Scientist: Two sequences to begin with, each numbered straight along its chain rather than by an antibody scheme.
Target, an antibiotic biosynthesis monooxygenase from Pseudomonadota: MIHAHPGRQEDAFQAIQEVVHYVARTKPGFLWSNLAKSTDGKTVVNIEAISGAGKVDEFFSDPVFVEKFRKLDAVSTSEFHTYQVDDLVLPGLPAA
Binder, a nanobody and our first working design: EVQLVESGGGLVQAGGSLRLSCVASGIKLSDNFMAWYRQPPGNERDWVATIFRSYTFFADSVKGRFTVSRDNAKNTLYLQMNSLEPEDTATYYCWDSEDNIWGQGTLVTVSS
Which part of the target are we looking at?

Colleague: A patch with helix residues Asp57, Glu58, Phe60, Ser61, Val66, Phe69, Arg70 and Asp73, strand residues Ser76 to Glu79, and loop residues Lys55 and Phe80. It mixes exposed aromatics with several acids. Nothing here was measured in a lab: the structures are modelled, and each effect is called from a structure prediction model's score for the interface. For the starting binder, the model can't place the nanobody on the target with any confidence.

Scientist: First round: Y55W and F57M in CDR2, with S97T in CDR3. Will the target be bound less tightly after these replacements?

Colleague: Yes, less tightly, by prediction, so the starting binder remains the working design. Neither version has a trustworthy pose, so no contacts explain the drop. F57M does give up an aromatic ring, which may matter beside a patch holding several phenylalanines, but the three changes can't be separated.

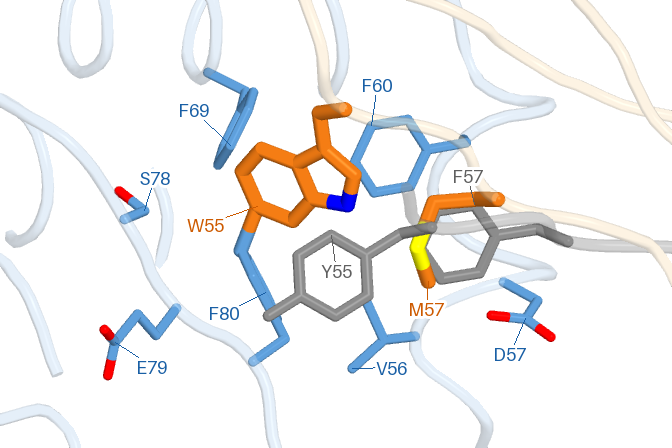
Close-up of Y55W and F57M, old side chains gray and new ones orange, with target residues including Asp57, Phe60 and Phe80 in blue. These views use one predicted model apiece and draw its polar contacts as dashes; a bond that most other predictions lack is treated as absent in the text.

Scientist: Next, F33Y in CDR1 with R53N and F57M in CDR2. True or false: this variant would outperform the working design in binding the target?

Colleague: False; it is predicted to underperform, and the start is kept. The pose is again too uncertain to read. R53N removes a positive charge, a plausible loss near so many acids, though F33Y or F57M could equally be responsible.

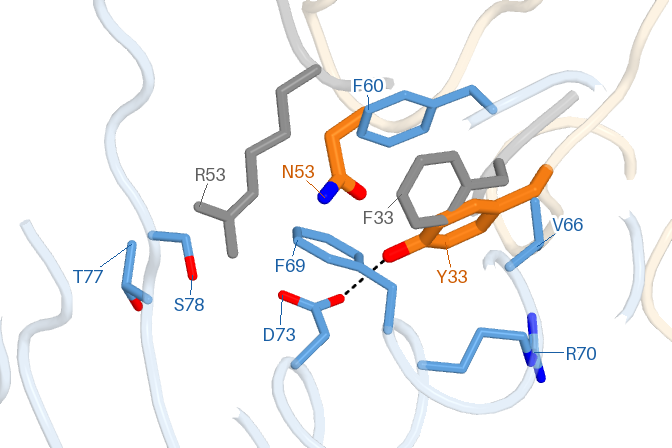
Close-up of F33Y and R53N, with target residues including Phe69, Arg70, Asp73 and Thr77.

Scientist: Now R53I alone, in CDR2. Does the binder become less sticky toward the target?

Colleague: Yes, less sticky, according to the model, and the working design doesn't change. With a single replacement, the predicted drop belongs to this position. No reliable contacts show why, but isoleucine can't offer the target's acids the positive charge that arginine does, and that is the likeliest reason.

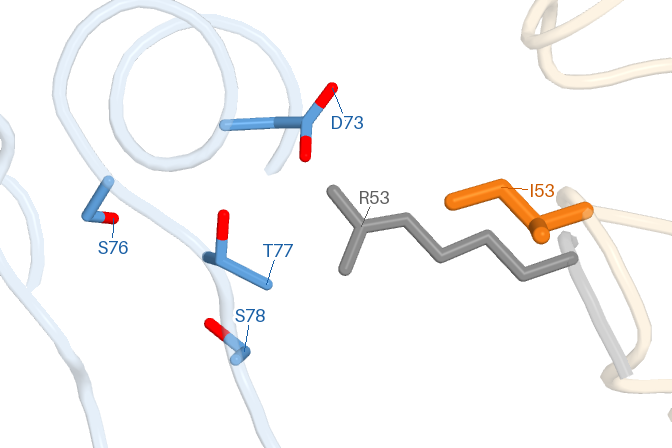
Close-up of R53I, with target residues Asp73, Ser76, Thr77 and Ser78.

Scientist: R53S and Y55I in CDR2, plus S97E in CDR3. Does this set weaken binding?

Colleague: It does, in the prediction, so we stay with the start. There is still no dependable pose. Arginine's charge goes again, this time along with Tyr55's aromatic ring, and either loss could contribute. S97E adds a negative charge whose effect can't be isolated.

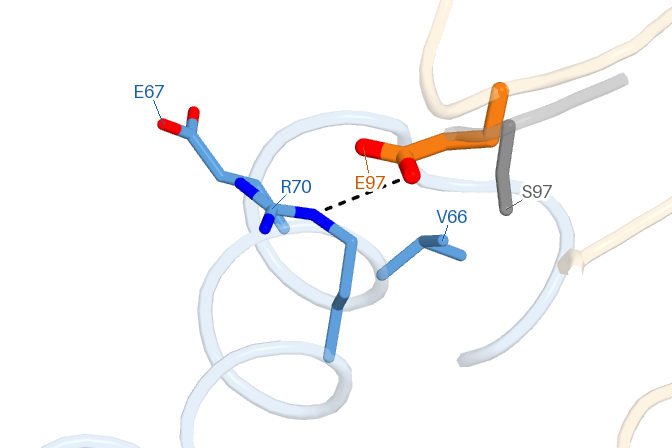
Close-up of S97E, with target residues Val66, Glu67 and Arg70.

Scientist: Suppose the working design acquires F52Q and F57Q in CDR2 and S97W in CDR3. Which direction would binding move?

Colleague: Downward, most likely, and the start carries on. The contacts can't be read with confidence in either version. Two aromatic side chains become polar, which probably suits a phenylalanine-rich patch poorly. The tryptophan at 97 adds a large ring, yet the set as a whole is still predicted to be worse.

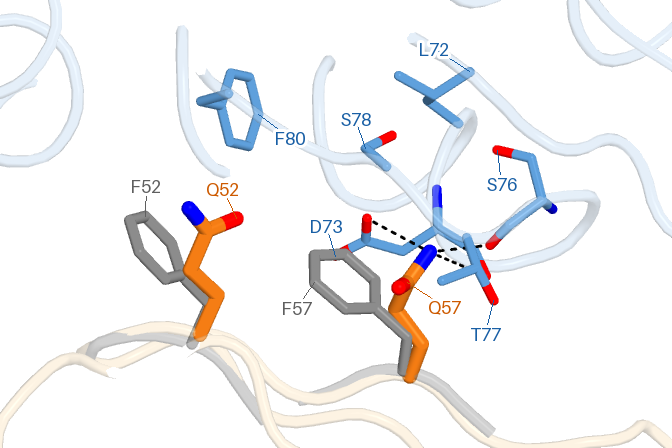
Close-up of F52Q and F57Q, the old binder laid onto the new pose, with target residues including Asp73, Ser78 and Phe80.

Scientist: T50Y by itself, also CDR2. Would it bind the target better or worse than the working design?

Colleague: Worse than the reference, the model suggests, so T50Y is dropped. This too is a clean single-replacement result. Tyrosine is much bulkier than threonine, and crowding is a reasonable guess, but without a confident pose it remains a guess.

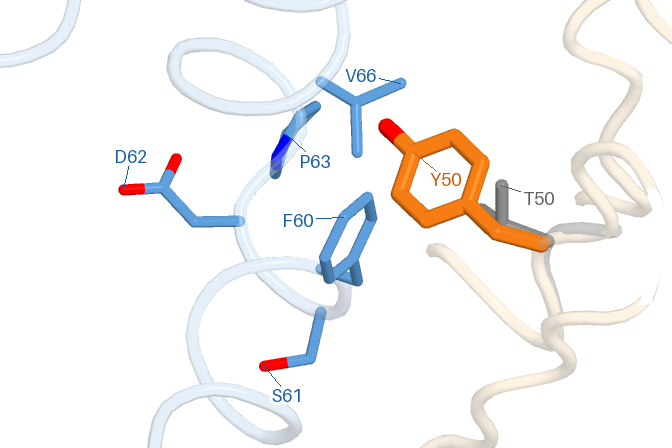
Close-up of T50Y, the old binder laid onto the new pose, with target residues including Phe60, Ser61 and Val66.

Scientist: F33N in CDR1, with Y55H and F57M in CDR2. Will the target be bound less tightly?

Colleague: Yes, the prediction is for weaker binding, and the start remains in place. F33N puts a small polar group where a large greasy one was, while F57M removes another ring. Losing hydrophobic surface may be the cause, but no dependable contacts confirm it.

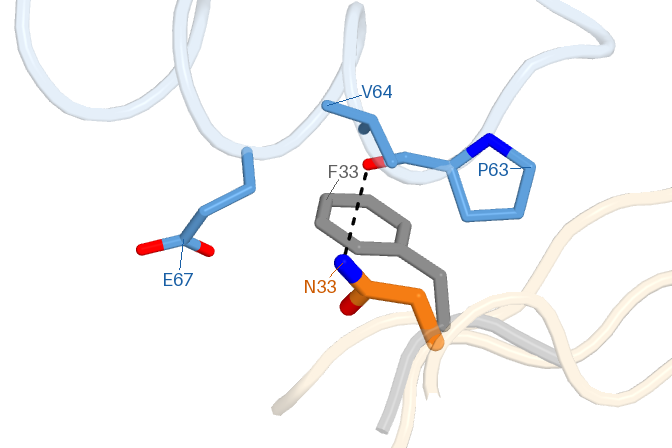
Close-up of F33N, the old binder laid onto the new pose, with target residues Pro63, Val64 and Glu67.

Scientist: True or false: a variant with F33V in CDR1, T50I in CDR2 and E98W in CDR3 would outperform the working design?

Colleague: False; it is expected to do worse, so nothing is carried forward. Once more there are no trustworthy contacts. E98W swaps a negative charge for a big aromatic and F33V trims a ring to a small side chain, but with three changes made together, there is no telling which one hurts.

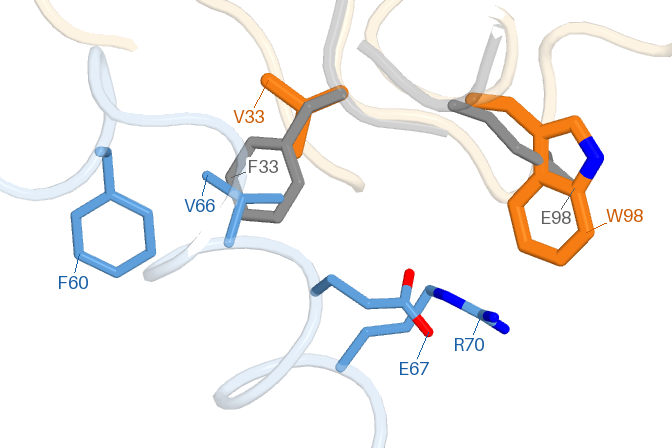
Close-up of F33V and E98W, the old binder laid onto the new pose, with target residues Phe60, Val66, Glu67 and Arg70.

Scientist: F52Y and Y55N in CDR2, with E98Y in CDR3. Is the binder less sticky toward the target with these?

Colleague: Less sticky, yes, as modelled, and the start is kept. F52Y keeps its ring and gains a hydroxyl, whereas Y55N gives up a ring and E98Y a negative charge. The pose is too unsure to assign blame among them.

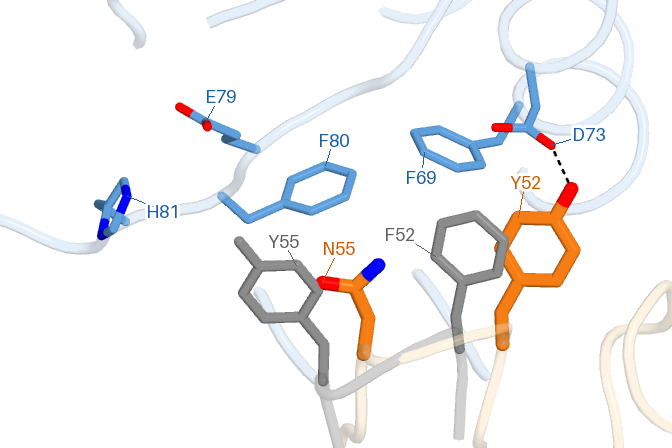
Close-up of F52Y and Y55N, with target residues including Phe69, Asp73 and Phe80.

Scientist: F33M in CDR1, F52Y in CDR2 and W95I in CDR3. Does that combination weaken binding?

Colleague: Yes, by prediction, leaving the working design as it was. F33M and W95I each remove an aromatic ring, which may cost packing. The contacts are unreliable here as well, so that is only an inference, and F52Y can't be judged from this mixture.

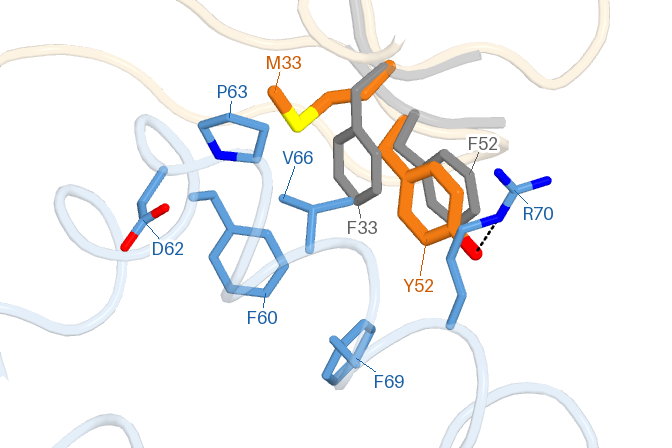
Close-up of F33M and F52Y, the old binder laid onto the new pose, with target residues including Phe60, Phe69 and Arg70.

Scientist: Then take F52Y alone. If the working design acquires it, which way does binding move?

Colleague: Upward, most likely, and F52Y joins the working design. The model now gives a readable pose: Tyr52 lies against the target's Phe69, Asp73 and Phe80, and hydrogen-bonds to Asp73. Phenylalanine has no hydroxyl to make such a bond, which probably accounts for much of the gain.

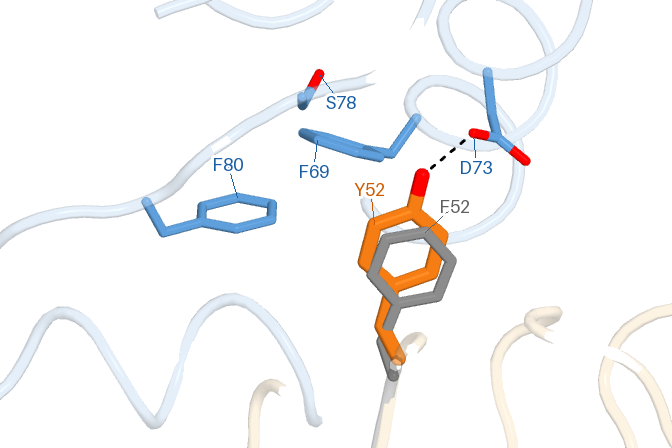
Close-up of F52Y, with target residues Phe69, Asp73, Ser78 and Phe80.

Scientist: From that new working design, Y55D alone in CDR2. Better or worse?

Colleague: Worse than the reference, in the prediction, so Tyr55 stays. Tyr55 packs against the target's Glu79 and Phe80, and its side chain hydrogen-bonds to the backbone of Phe80. Asp55 holds no lasting contact, and Tyr52 loses its packing on Phe80. The smaller, charged side chain probably can't replace the ring's contact area.

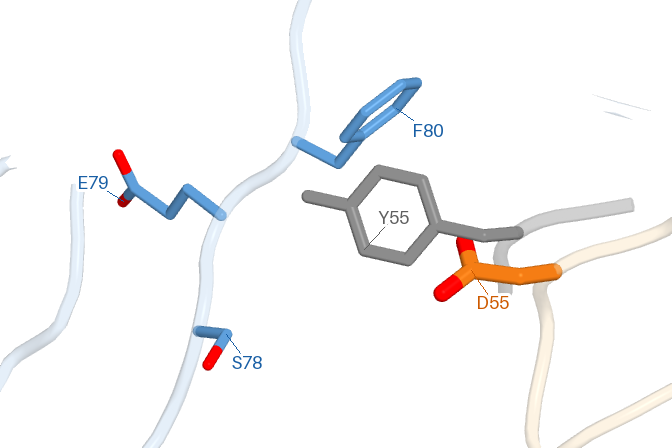
Close-up of Y55D, with target residues Ser78, Glu79 and Phe80.

Scientist: Y55D again, now with F33I in CDR1 and E98D in CDR3. Will the target be bound less tightly?

Colleague: No, more tightly, the model predicts, and all three replacements are adopted. Phe33 touched the target's Phe60, Val66 and Phe69; Ile33 touches Phe69 and Arg70. Asp98 packs against Arg70, where Glu98 made only slight contact. Asp55 just grazes Ser78 and Phe80.

Elsewhere, Tyr52 gains packing on Ser78 and a side-chain hydrogen bond to its backbone, and Arg53 packs on Thr77. Tyr37 and Thr50 lose hydrogen bonds to the backbones of Ser61 and Phe60. Since Y55D alone was predicted to hurt, its partners presumably offset that cost, but nothing separates F33I from E98D.

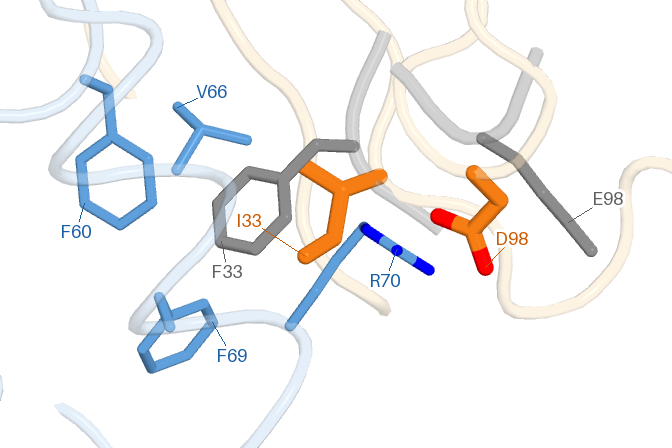
Close-up of F33I and E98D, with target residues Phe60, Val66, Phe69 and Arg70.

Scientist: True or false: R53Q, D55Y and F57L, all in CDR2, would outperform this working design?

Colleague: False; it is predicted to underperform by a wide margin, so all three are rejected. Arg53 forms a salt bridge with the target's Asp73 and packs on Thr77, while Phe57 packs on Asp57, Phe60 and Phe80. The variant has no confident pose at all. Neutral glutamine can't keep the salt bridge, a likely contributor, though F57L also removes a well-placed ring.

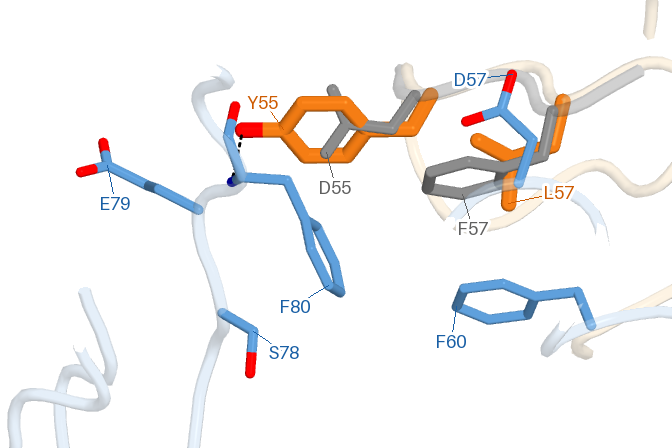
Close-up of D55Y and F57L, with target residues including Asp57, Phe60 and Phe80.

Scientist: S30G and M34L in CDR1, with F58Y in CDR2. Does the binder become less sticky?

Colleague: No, stickier, by prediction, and the trio is carried forward. The contacts explain little of it. Positions 30 and 34 have no steady contact before or after, and residue 58 keeps the same backbone hydrogen bond to the target's Asp57. The one visible gain is Asp55 now packing on Phe80. Credit stays with the set.

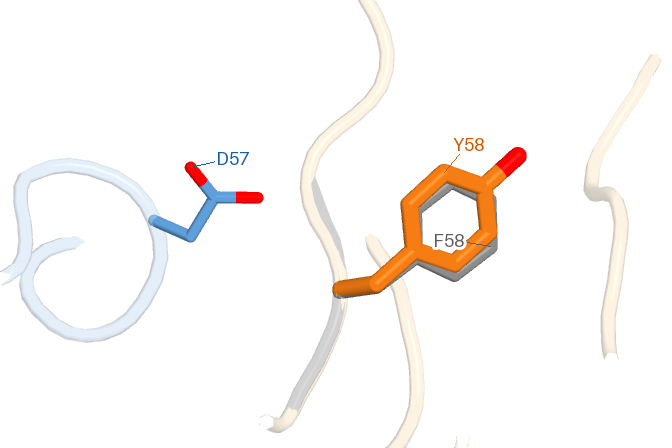
Close-up of F58Y, with target residue Asp57.

Scientist: I33V in CDR1, with Y52L and A59G in CDR2. Does this weaken binding?

Colleague: Yes, and severely, in the model's view; the working design stands. Tyr52 had packed on Phe69, Asp73, Ser78 and Phe80 and hydrogen-bonded to Asp73 and the backbone of Ser78. Leucine can't make those hydrogen bonds, probably a major loss. Ile33 had touched Phe69 and Arg70, and Ala59 only brushed Glu58. With the variant's pose no longer confident, the shares can't be divided.

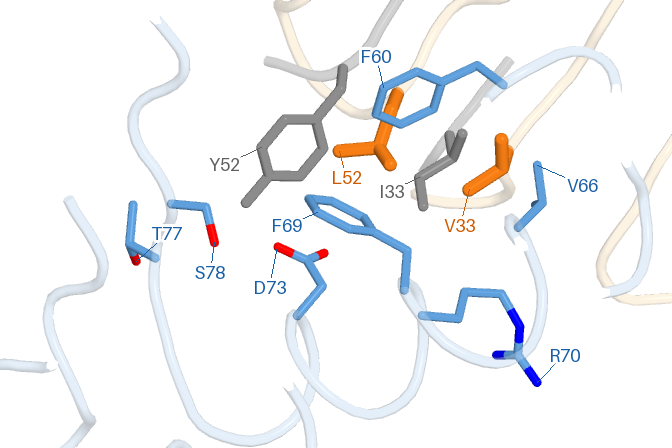
Close-up of I33V and Y52L, with target residues including Phe69, Arg70, Asp73 and Ser78.

Scientist: So where does the working design end up?

Colleague: At the version that took in S30G, M34L and F58Y, predicted to be far better than the start, with a moderately confident interface.
Final design: EVQLVESGGGLVQAGGSLRLSCVASGIKLGDNILAWYRQPPGNERDWVATIYRSDTFYADSVKGRFTVSRDNAKNTLYLQMNSLEPEDTATYYCWDSDDNIWGQGTLVTVSS

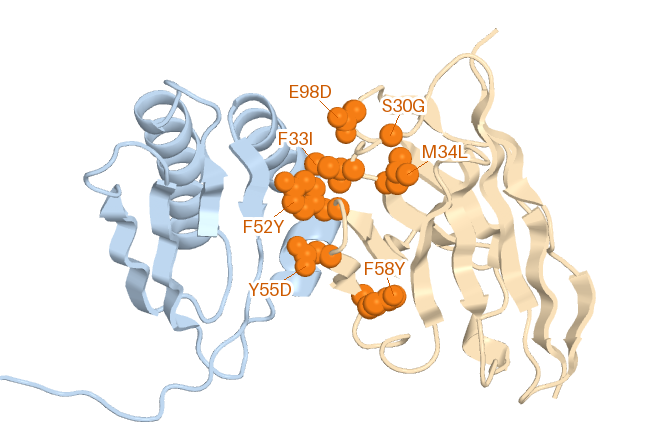
The whole final complex, target pale blue and binder pale orange, with side chains that differ from the start as orange spheres.

Scientist: What does this target want from a binder?

Colleague: The predictions favor a CDR2-centered interface. Position 52 wants tyrosine: a ring for Phe69 and Phe80, plus a hydroxyl for hydrogen bonding. Position 53 wants arginine to pair with Asp73; every neutral substitute came out worse, including isoleucine alone. Position 57 seems to want phenylalanine against Phe60 and Phe80, though its replacements were never tested singly.

Around that core, framework Trp47 packs on Asp57, Glu58, Phe60 and Ser61, and Lys63 pairs with Asp57. Threonine at 50 looks preferable to tyrosine. Isoleucine at 33 and aspartate at 98, near Arg70, sit in the best design, but their separate value is unknown. Position 55 depends on context: aspartate hurt alone, yet was accepted alongside those two.

What to avoid is losing the positive charge at 53 or the tyrosine at 52, and probably the ring at 57. Whether any of these designs really binds is still unknown.